# Side-chain replacements in a nanobody against a polymerase nucleotidyl transferase domain

The target was a polymerase nucleotidyl transferase domain-containing protein from Candidatus Glassbacteria.

Target sequence: MDNRIKRVLAELKVKLTQQYGARLQGVYLFGSYARNEADEESDVDILVVLDRVESYSEAINRSSEAISEISLKYGLTISRVFSTDKQWREDPTLFFLNVREEAIPV

Starting nanobody, numbered sequentially along the chain: QVQLQESGGGLVQAGGSLTLSCAVSGLTSSIKTVGWFRQAPGKEREFVAAIILKYGSTYYTDSVKGRFTISRDNAKNTVFLQMNSLKPEDTAVYYCAASRVNIVLGYDKPENYDYWGQGTQVTVSS

Predicted starting complex, target first:
Amino acid sequence: MDNRIKRVLAELKVKLTQQYGARLQGVYLFGSYARNEADEESDVDILVVLDRVESYSEAINRSSEAISEISLKYGLTISRVFSTDKQWREDPTLFFLNVREEAIPV
Amino acid sequence: QVQLQESGGGLVQAGGSLTLSCAVSGLTSSIKTVGWFRQAPGKEREFVAAIILKYGSTYYTDSVKGRFTISRDNAKNTVFLQMNSLKPEDTAVYYCAASRVNIVLGYDKPENYDYWGQGTQVTVSS
């Protein structure tokens, strides 16, 4: 994983911790960067695990400005997916099965 | 802005098939999730199927699993709902809906979708 991506992930962790506080249960990198298959056009895919998600749009909106700032600073696209801790641990769908197999803690 | 236009509805005999199309226009690159909902007369609008375009993940309500398939074209501007083995209970107005976020939680909730089509009638005769 190149040093630019490591800096992106470090900044993401700081901002997400600030925006969600105690709600934040974890941040995980997945997708092509986690599999070491990324190219210049690849998104940085992150899973944001919260203790609860009562409104998906609220969860998205809370971090949108911070994500946009980092995306602009480093010239790359960051894709977010939100889940609950229970979903992260137990959801049997292919999406979560695949993410659990490849995810890297941030 | 994003616009959604459904097509492919109509009258079909029980056991038959239909393919619904949802054409997405406008700021199409902003769309991350597309879903199908339906509403029969006197009933609440209910979730049918959803696809997360980037990841290809698909979701279905239990009553349509094995009979309906949601898919997209390679250009990702059109999403399809292939409906097989249709039953009179499938009679409804079918709505395409789209969201600017990757919905892996609450894809079955209409309030998580930003844009809606006008609907297309599907009528299944007994």
């Amino acid at each position: 994983m190149d040093n630019r991506i490591k800096r992106v992930l470090a900044e993401l962790k700081v901002k997400l911790t600030q925006q969600y506080g105690a709600r934040l249960q974890g941040v995980y990198l997945f997708g092509s960067y986690a599999r070491n298959e990324a190219d210049e056009e690849s998104d940085v895919d992150i899973l944001v695990v919260l203790d609860r998600v009562e409104s998906y749009s609220e969860a998205i909106n809370r971090s949108s400005e911070a994500i946009s700032e980092i995306s602009l600073k480093y010239g790359l696209t960051i894709s977010r997916v939100f889940s609950t801790d229970k979903q992260w641990r137990e959801d049997p769908t292919l999406f979560f099965l695949n993410v659990r197999e490849e995810a890297i803690p941030v | 802005q994003v616009q959604l236009q459904e097509s492919g509805g109509g009258l079909v005999q029980a056991g038959g098939s239909l393919t619904l199309s949802c054409a997405v226009s406008g700021l199409t690159s902003s769309i991350k999730t597309v879903g199908w909902f339906r509403q029969a007369p006197g009933k609440e609008r209910e979730f049918v199927a959803a696809i997360i375009l980037k990841y290809g993940s698909t979701y279905y309500t239990d009553s349509v699993k094995g009979r309906f398939t949601i898919s997209r074209d390679n250009a990702k501007n059109t999403v399809f709902l292939q409906m097989n083995s249709l039953k009179p209970e499938d009679t409804a107005v079918y709505y395409c809906a789209a969201s600017r976020v990757n919905i892996v939680l609450g894809y079955d909730k209409p309030e998580n979708y930003d844009y809606w089509g006008q609907g297309t009638q599907v009528t299944v005769s007994s």

All structures and binding outcomes here were predicted by computer, not measured.

## I103L+L105M

The starting nanobody served as the first template, the best design so far against which a mutant was compared. In its CDR3, I103 grazed target Y56, while L105 lay against target V53, Y56 and Q87.

The mutant was predicted to bind more tightly and became the template. L103 now rested on Y56. M105 kept the leucine's partners, reached target S83 and T84, and made a backbone hydrogen bond to Y56. Flexible methionine may have filled this patch better, though neither replacement could be credited alone.

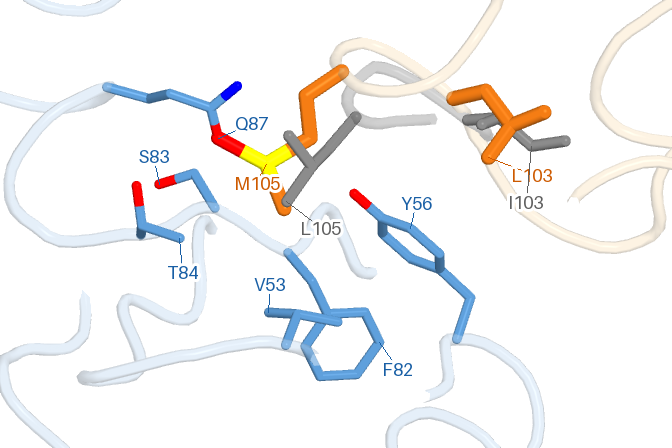
I103L+L105M beside target V53, Y56, S83, T84 and Q87, with old side chains gray, new ones orange and target residues blue. Here and below, any dashes link polar atoms that lie close in one sampled model; only those that persist from model to model count as bonds in the text.

## S57A+R100I

Binder S57, in CDR2, brushed target F95, and R100, in CDR3, brushed target I60.

This mutant seemed, in the model, to bind about as strongly as the template, which was retained. A57 remained at the fringe of F95 and I100 made no lasting contact, suggesting that neither original side chain contributed much.

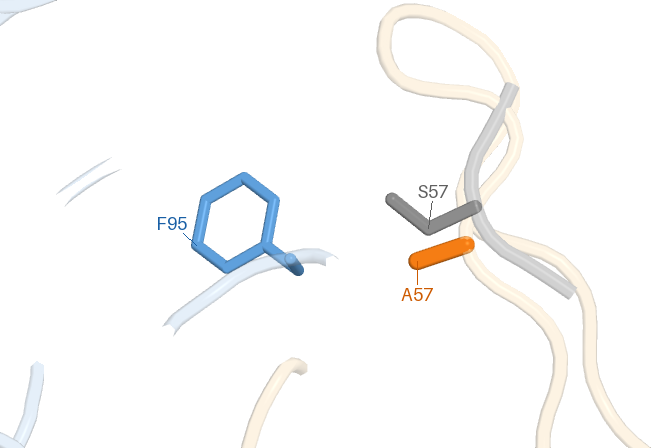
S57A beside target F95.

## V104T

V104, in CDR3, sat against a hydrophobic cluster formed by target V81, F95 and F96.

Predicted binding went down. T104 kept those neighbors and hydrogen-bonded to target Y56, the F82 backbone and, through its own backbone, Q87. Elsewhere, binder Y55 lost its packing against target D45, and binder M105 lost target T84. The hydrogen bonds probably did not repay the cost of burying a hydroxyl in a greasy site.

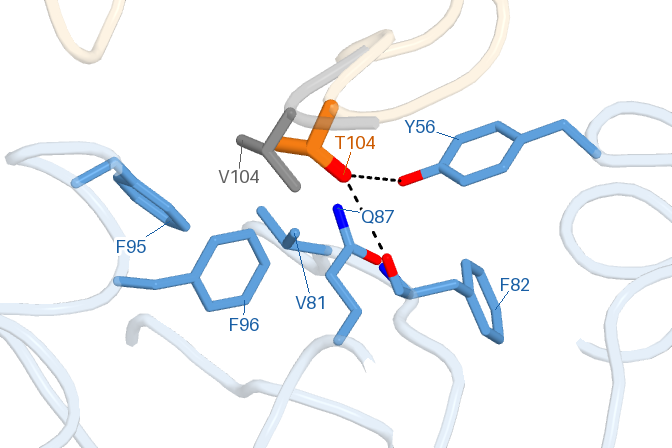
V104T among target Y56, V81, F82, Q87, F95 and F96.

## Y55L

Y55, in CDR2, nestled against target F30, D45, V81 and F95 and hydrogen-bonded to D45.

The mutant was expected to bind far more loosely than the template, and it could not be placed reliably on the target. Leucine is hydrophobic but lacks tyrosine's flat ring, reach and hydroxyl, any of which may have mattered.

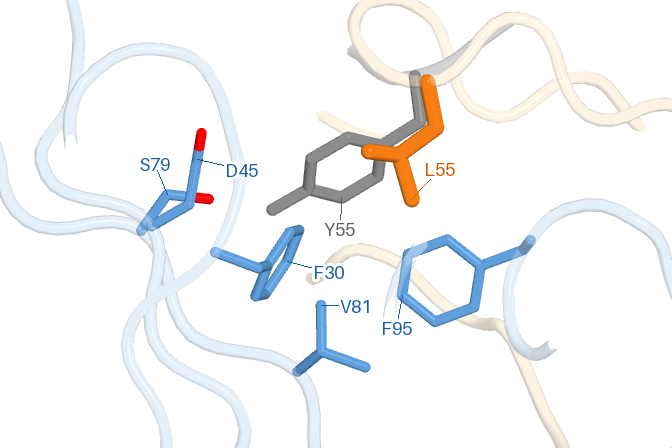
Y55L with target F30, D45, V81 and F95.

## Y55Q+S57I

Both replacements fell in CDR2, where Y55 linked target D45 to the nearby hydrophobic residues and binder S57 skimmed target F95.

The model suggested much weaker binding and gave no trustworthy arrangement of the complex. Glutamine can hydrogen-bond but offers no aromatic surface, a plausible cause, although isoleucine at 57 may have contributed.

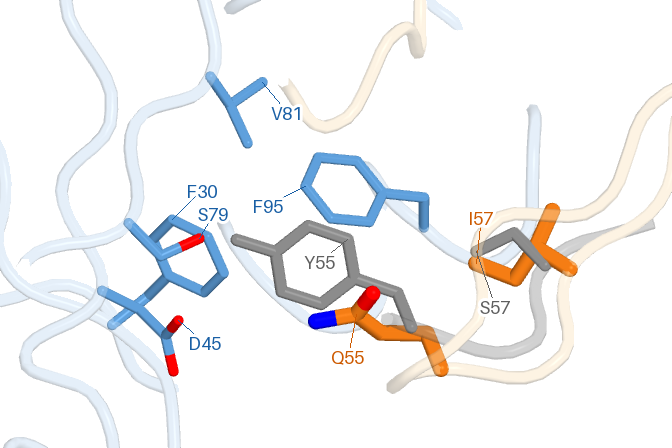
Y55Q+S57I with target F30, D45, V81 and F95.

## R100I

Binder R100, only just in reach of target I60, was next replaced on its own.

Computed binding stayed flat, and the template was unchanged. I100 found no stable partner, so trading a positive charge for a hydrophobic group apparently mattered little at this edge.

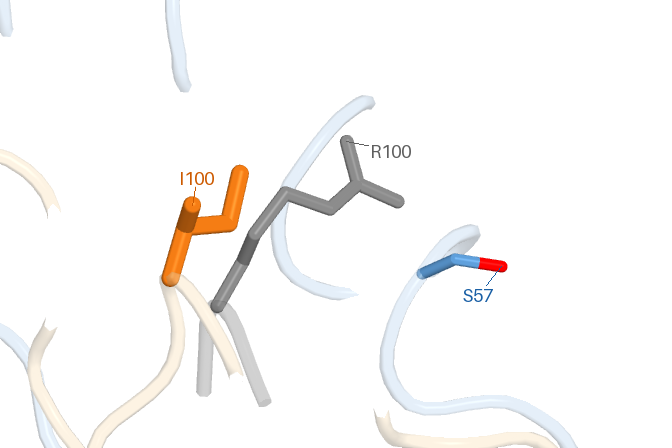
R100I near target S57.

## Y55D+V104L

Binder Y55 and V104 both leaned on target V81 and F95, with Y55 also bonded to target D45.

The mutant was predicted to be a far looser binder, with no dependable placement. Aspartate removed the ring and would have put a negative charge near D45, a likely repulsion. The effect of the larger leucine at 104 could not be separated from this.

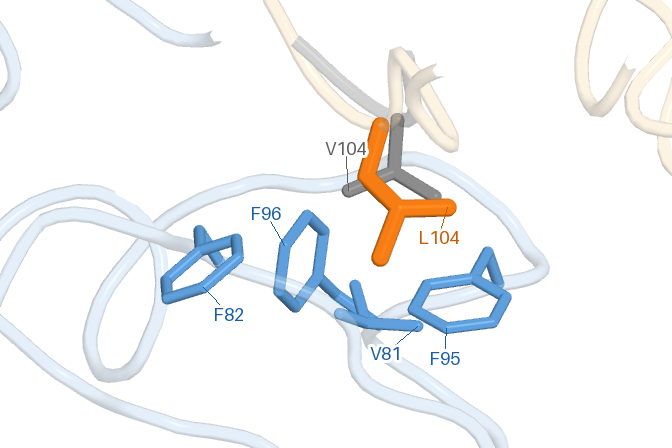
V104L, laid onto the template's pose, with target V81, F82, F95 and F96.

## R100K

This replacement kept the positive charge of binder R100, which lay at the margin of target I60.

The mutant's modelled binding was about as strong as the template's, and it was not adopted. Like isoleucine, K100 held no persistent contact, again suggesting a peripheral position.

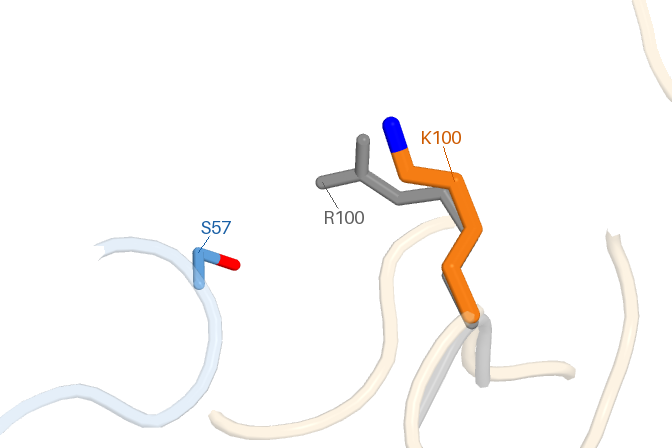
R100K near target S57.

## L103M

Binder L103 rested against Y56, on a target helix.

Predicted binding was level, so leucine stayed. M103 made the same contact, and either hydrophobic side chain seemed able to cover the ring.

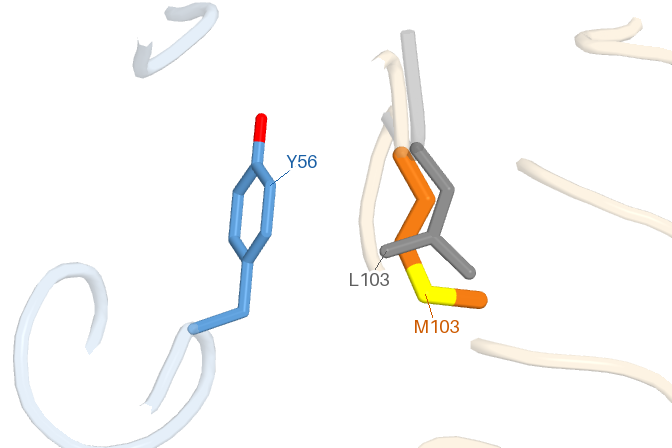
L103M against target Y56.

## K54R

K54, in CDR2, formed salt bridges with target D43 and D45 and lay against D43 and S79.

The mutant was predicted to bind more tightly and became the template. R54 kept the salt bridges and the packing on D43 but let go of S79. The contacts alone did not explain the gain, though arginine's broad guanidinium group may have engaged the carboxylates with better geometry.

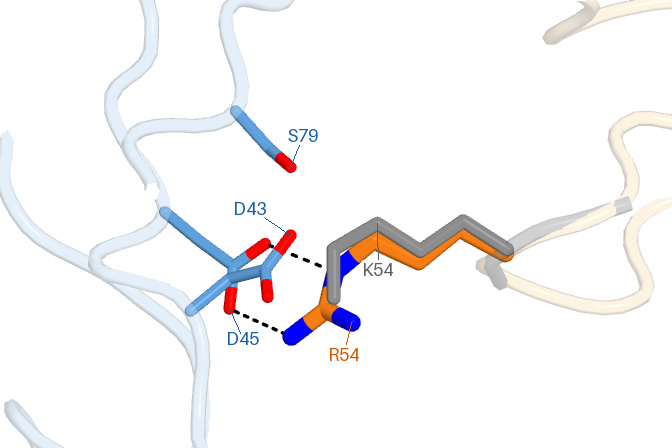
K54R with target D43, D45 and S79.

## N112A+D114T

Late in CDR3, N112 lay against target Y56, and D114 grazed target S57.

The model suggested weaker binding than the template's. A112 still touched Y56, T114 had no regular partner, and binder M105 gained target F82. These small changes did not account for the decline; the original polar residues may have helped shape the loop.

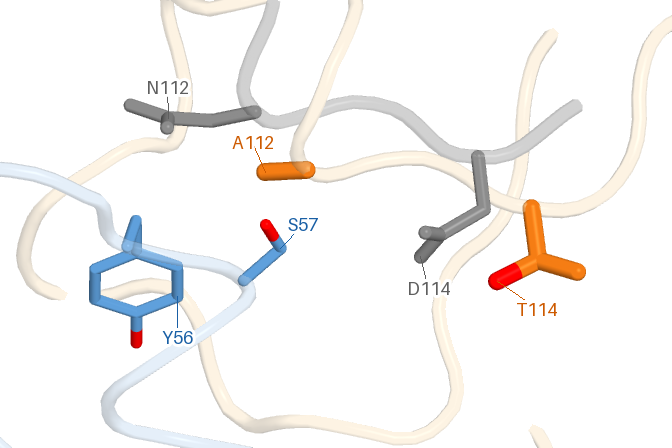
N112A+D114T near target Y56 and S57.

## S57L

Binder S57, in faint contact with target F95, was exchanged for a larger hydrophobic residue.

Computed binding fell, even though L57 packed against F95 and hydrogen bonds appeared from binder Y55 to target S79 and from binder R100 to target N61. The added bulk may have nudged CDR2 out of its preferred fit.

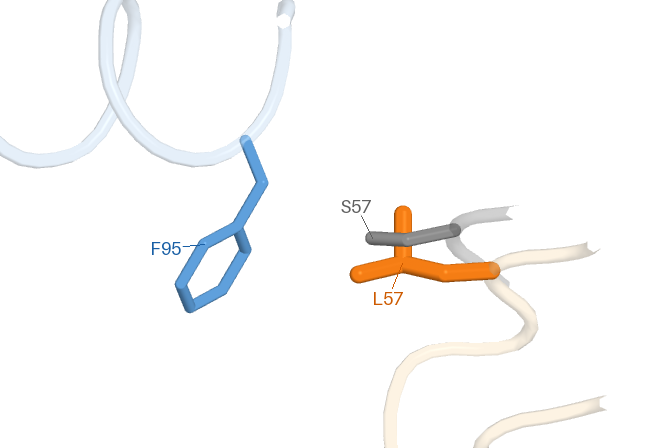
S57L beside target F95.

## S57I

Isoleucine, which branches closer to the backbone, was then tried alone in place of binder S57 at the edge of target F95.

The mutant was expected to bind more loosely than the template. I57 also pressed on F95, and binder Y55 again bonded to target S79. Since alanine had been tolerated, size seemed a likelier problem than the missing hydroxyl.

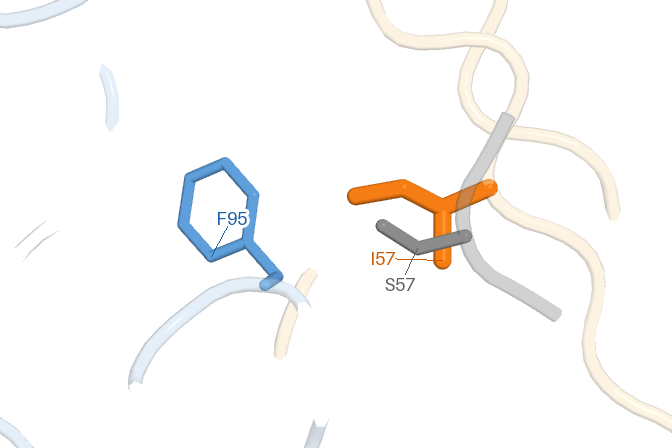
S57I beside target F95.

## Y55I

Binder Y55 still contacted target F30, V81 and F95 and hydrogen-bonded to D45.

The prediction pointed to far weaker binding, without a credible docked structure. As with leucine, a short, branched side chain probably could not span the space the tyrosine filled.

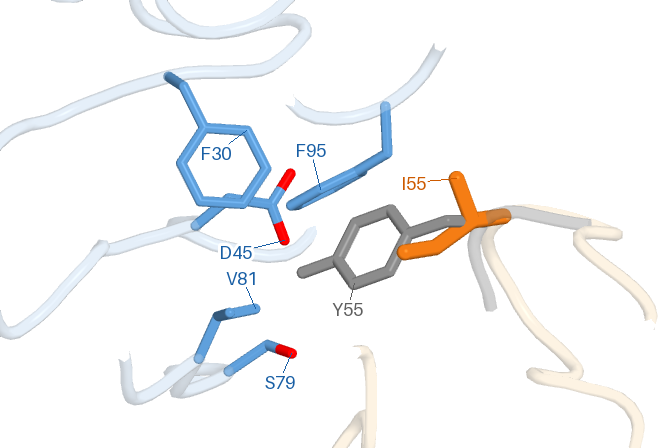
Y55I with target F30, D45, V81 and F95.

## Y55F+V101I

This mutant removed the hydroxyl that linked binder Y55 to target D45 and enlarged V101, a CDR3 residue lying on target Y56 and I60.

Predicted binding dropped sharply. Both new residues kept the old packing partners, but the hydrogen bond to D45 was gone. That loss was a plausible cause, though crowding by I101 could not be excluded.

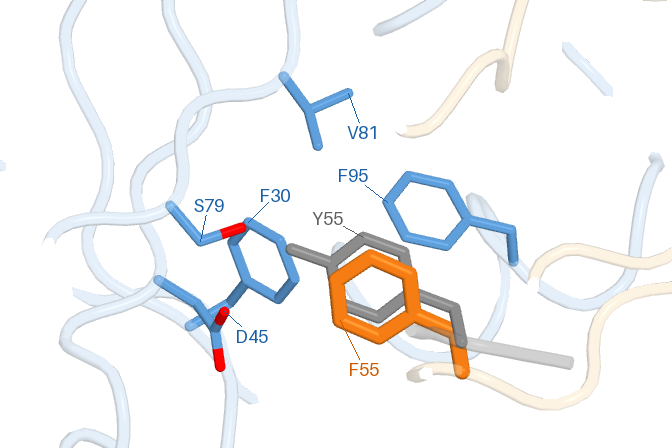
Y55F with target F30, D45, V81 and F95.

## V104I

Binder V104 sat on target V81, F95 and F96, with its backbone hydrogen-bonded to target Q87.

The mutant was modelled as a looser binder than the template. I104 kept all these contacts, so they offered no explanation. Taken with threonine, the result suggested a site that preferred both valine's size and its nonpolar character.

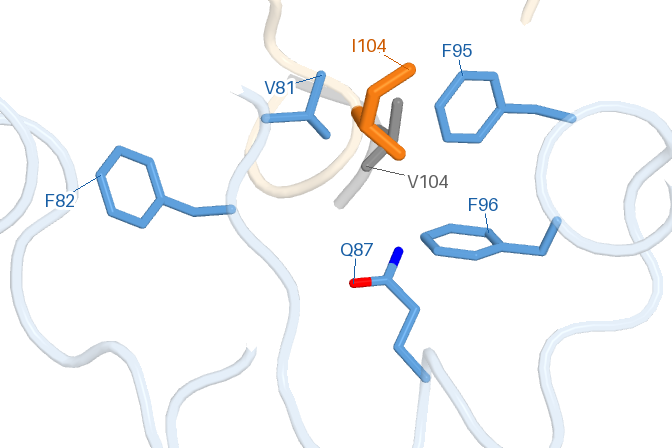
V104I among target V81, Q87, F95 and F96.

## S57F+R100L

Binder S57 skimmed target F95, while binder R100 lightly touched target S57, I60 and N61.

The model suggested weaker binding. F57 spread over target L94, F95 and N98, and L100 held no contact. In CDR3, V101 lost target I60, and M105 traded target Y56 and S83 for D91 and F96. Given the earlier tolerance at 100, the bulky ring was the likelier source of disruption, though it was not tested alone.

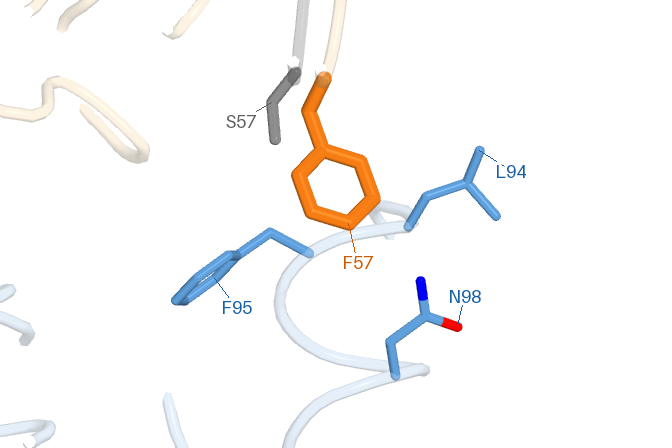
S57F with target L94, F95 and N98.

## N102I

N102, in CDR3, hydrogen-bonded to the backbone of target R80 and lay against target V81.

Predicted binding went up, and this mutant became the template. I102 packed against V81 and F95 and made a backbone hydrogen bond to target Y56. The nanobody also shifted: its Y55 reached target N98, and its S57 bonded to the backbone of target L94 and F95. Meanwhile, binder R54 left target D43, and Y55 gave up its hydrogen bond to D45. Better coverage of the hydrophobic cluster, together with the new fit, apparently outweighed those losses.

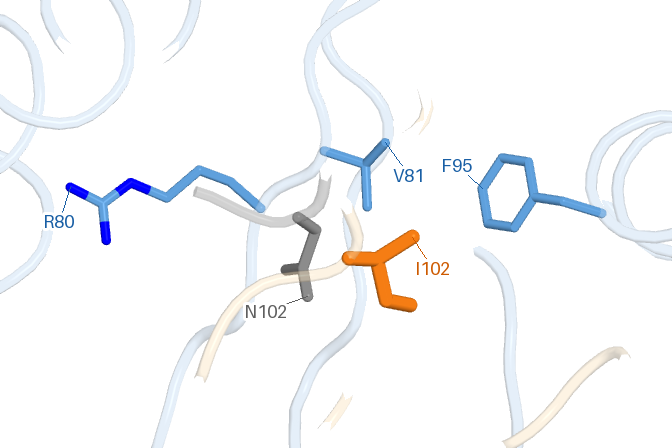
N102I with target R80, V81 and F95.

## Y55M

In the shifted complex, binder Y55 lay against target F30, F95, N98 and V99.

The mutant was predicted to bind far more loosely. M55 kept F95 and N98 but lost F30 and V99. Because the template already lacked the hydrogen bond to D45, this suggested that the ring's size and shape mattered in their own right.

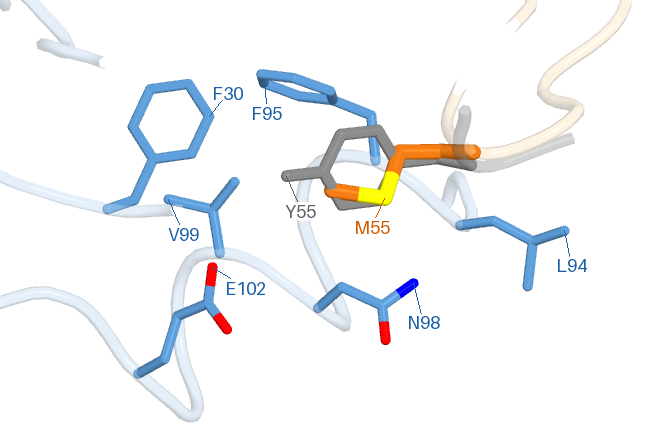
Y55M with target F30, F95, N98 and V99.

## What this target wants from a binder

The best design carried K54R+N102I+L103's parent replacement I103L+L105M and was confidently modelled, with predicted binding far stronger than that of the starting nanobody.

Final sequence: QVQLQESGGGLVQAGGSLTLSCAVSGLTSSIKTVGWFRQAPGKEREFVAAIILRYGSTYYTDSVKGRFTISRDNAKNTVFLQMNSLKPEDTAVYYCAASRVILVMGYDKPENYDYWGQGTQVTVSS

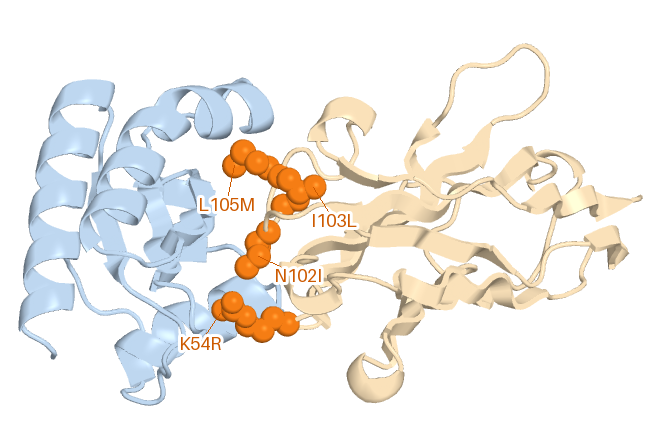
The whole final complex, with the target pale blue, the binder pale orange and side chains that differ from the start as orange spheres.

The predictions favored a hydrophobic CDR3 covering target V81, F95 and F96 and the neighboring Y56. On the binder, that meant isoleucine at 102, valine at 104, leucine or methionine at 103, and methionine at 105 (introduced together with L103), with V101 resting on target I60.

In CDR2, they favored tyrosine at 55, where every mutant tried was predicted to be far weaker, and arginine at 54 facing target D45. Binder K32, in CDR1, paired with target D43 in the final model. Position 57 did best when small, and its serine ended up bonded to the target backbone.

Position 100 tolerated lysine or isoleucine without benefit. The predictions argued against bulk at 57, a polar or larger residue at 104, and replacing N112 and D114 together. Extra contacts alone did not signal stronger predicted binding; side chains apparently had to suit both the space and the chemistry of their site.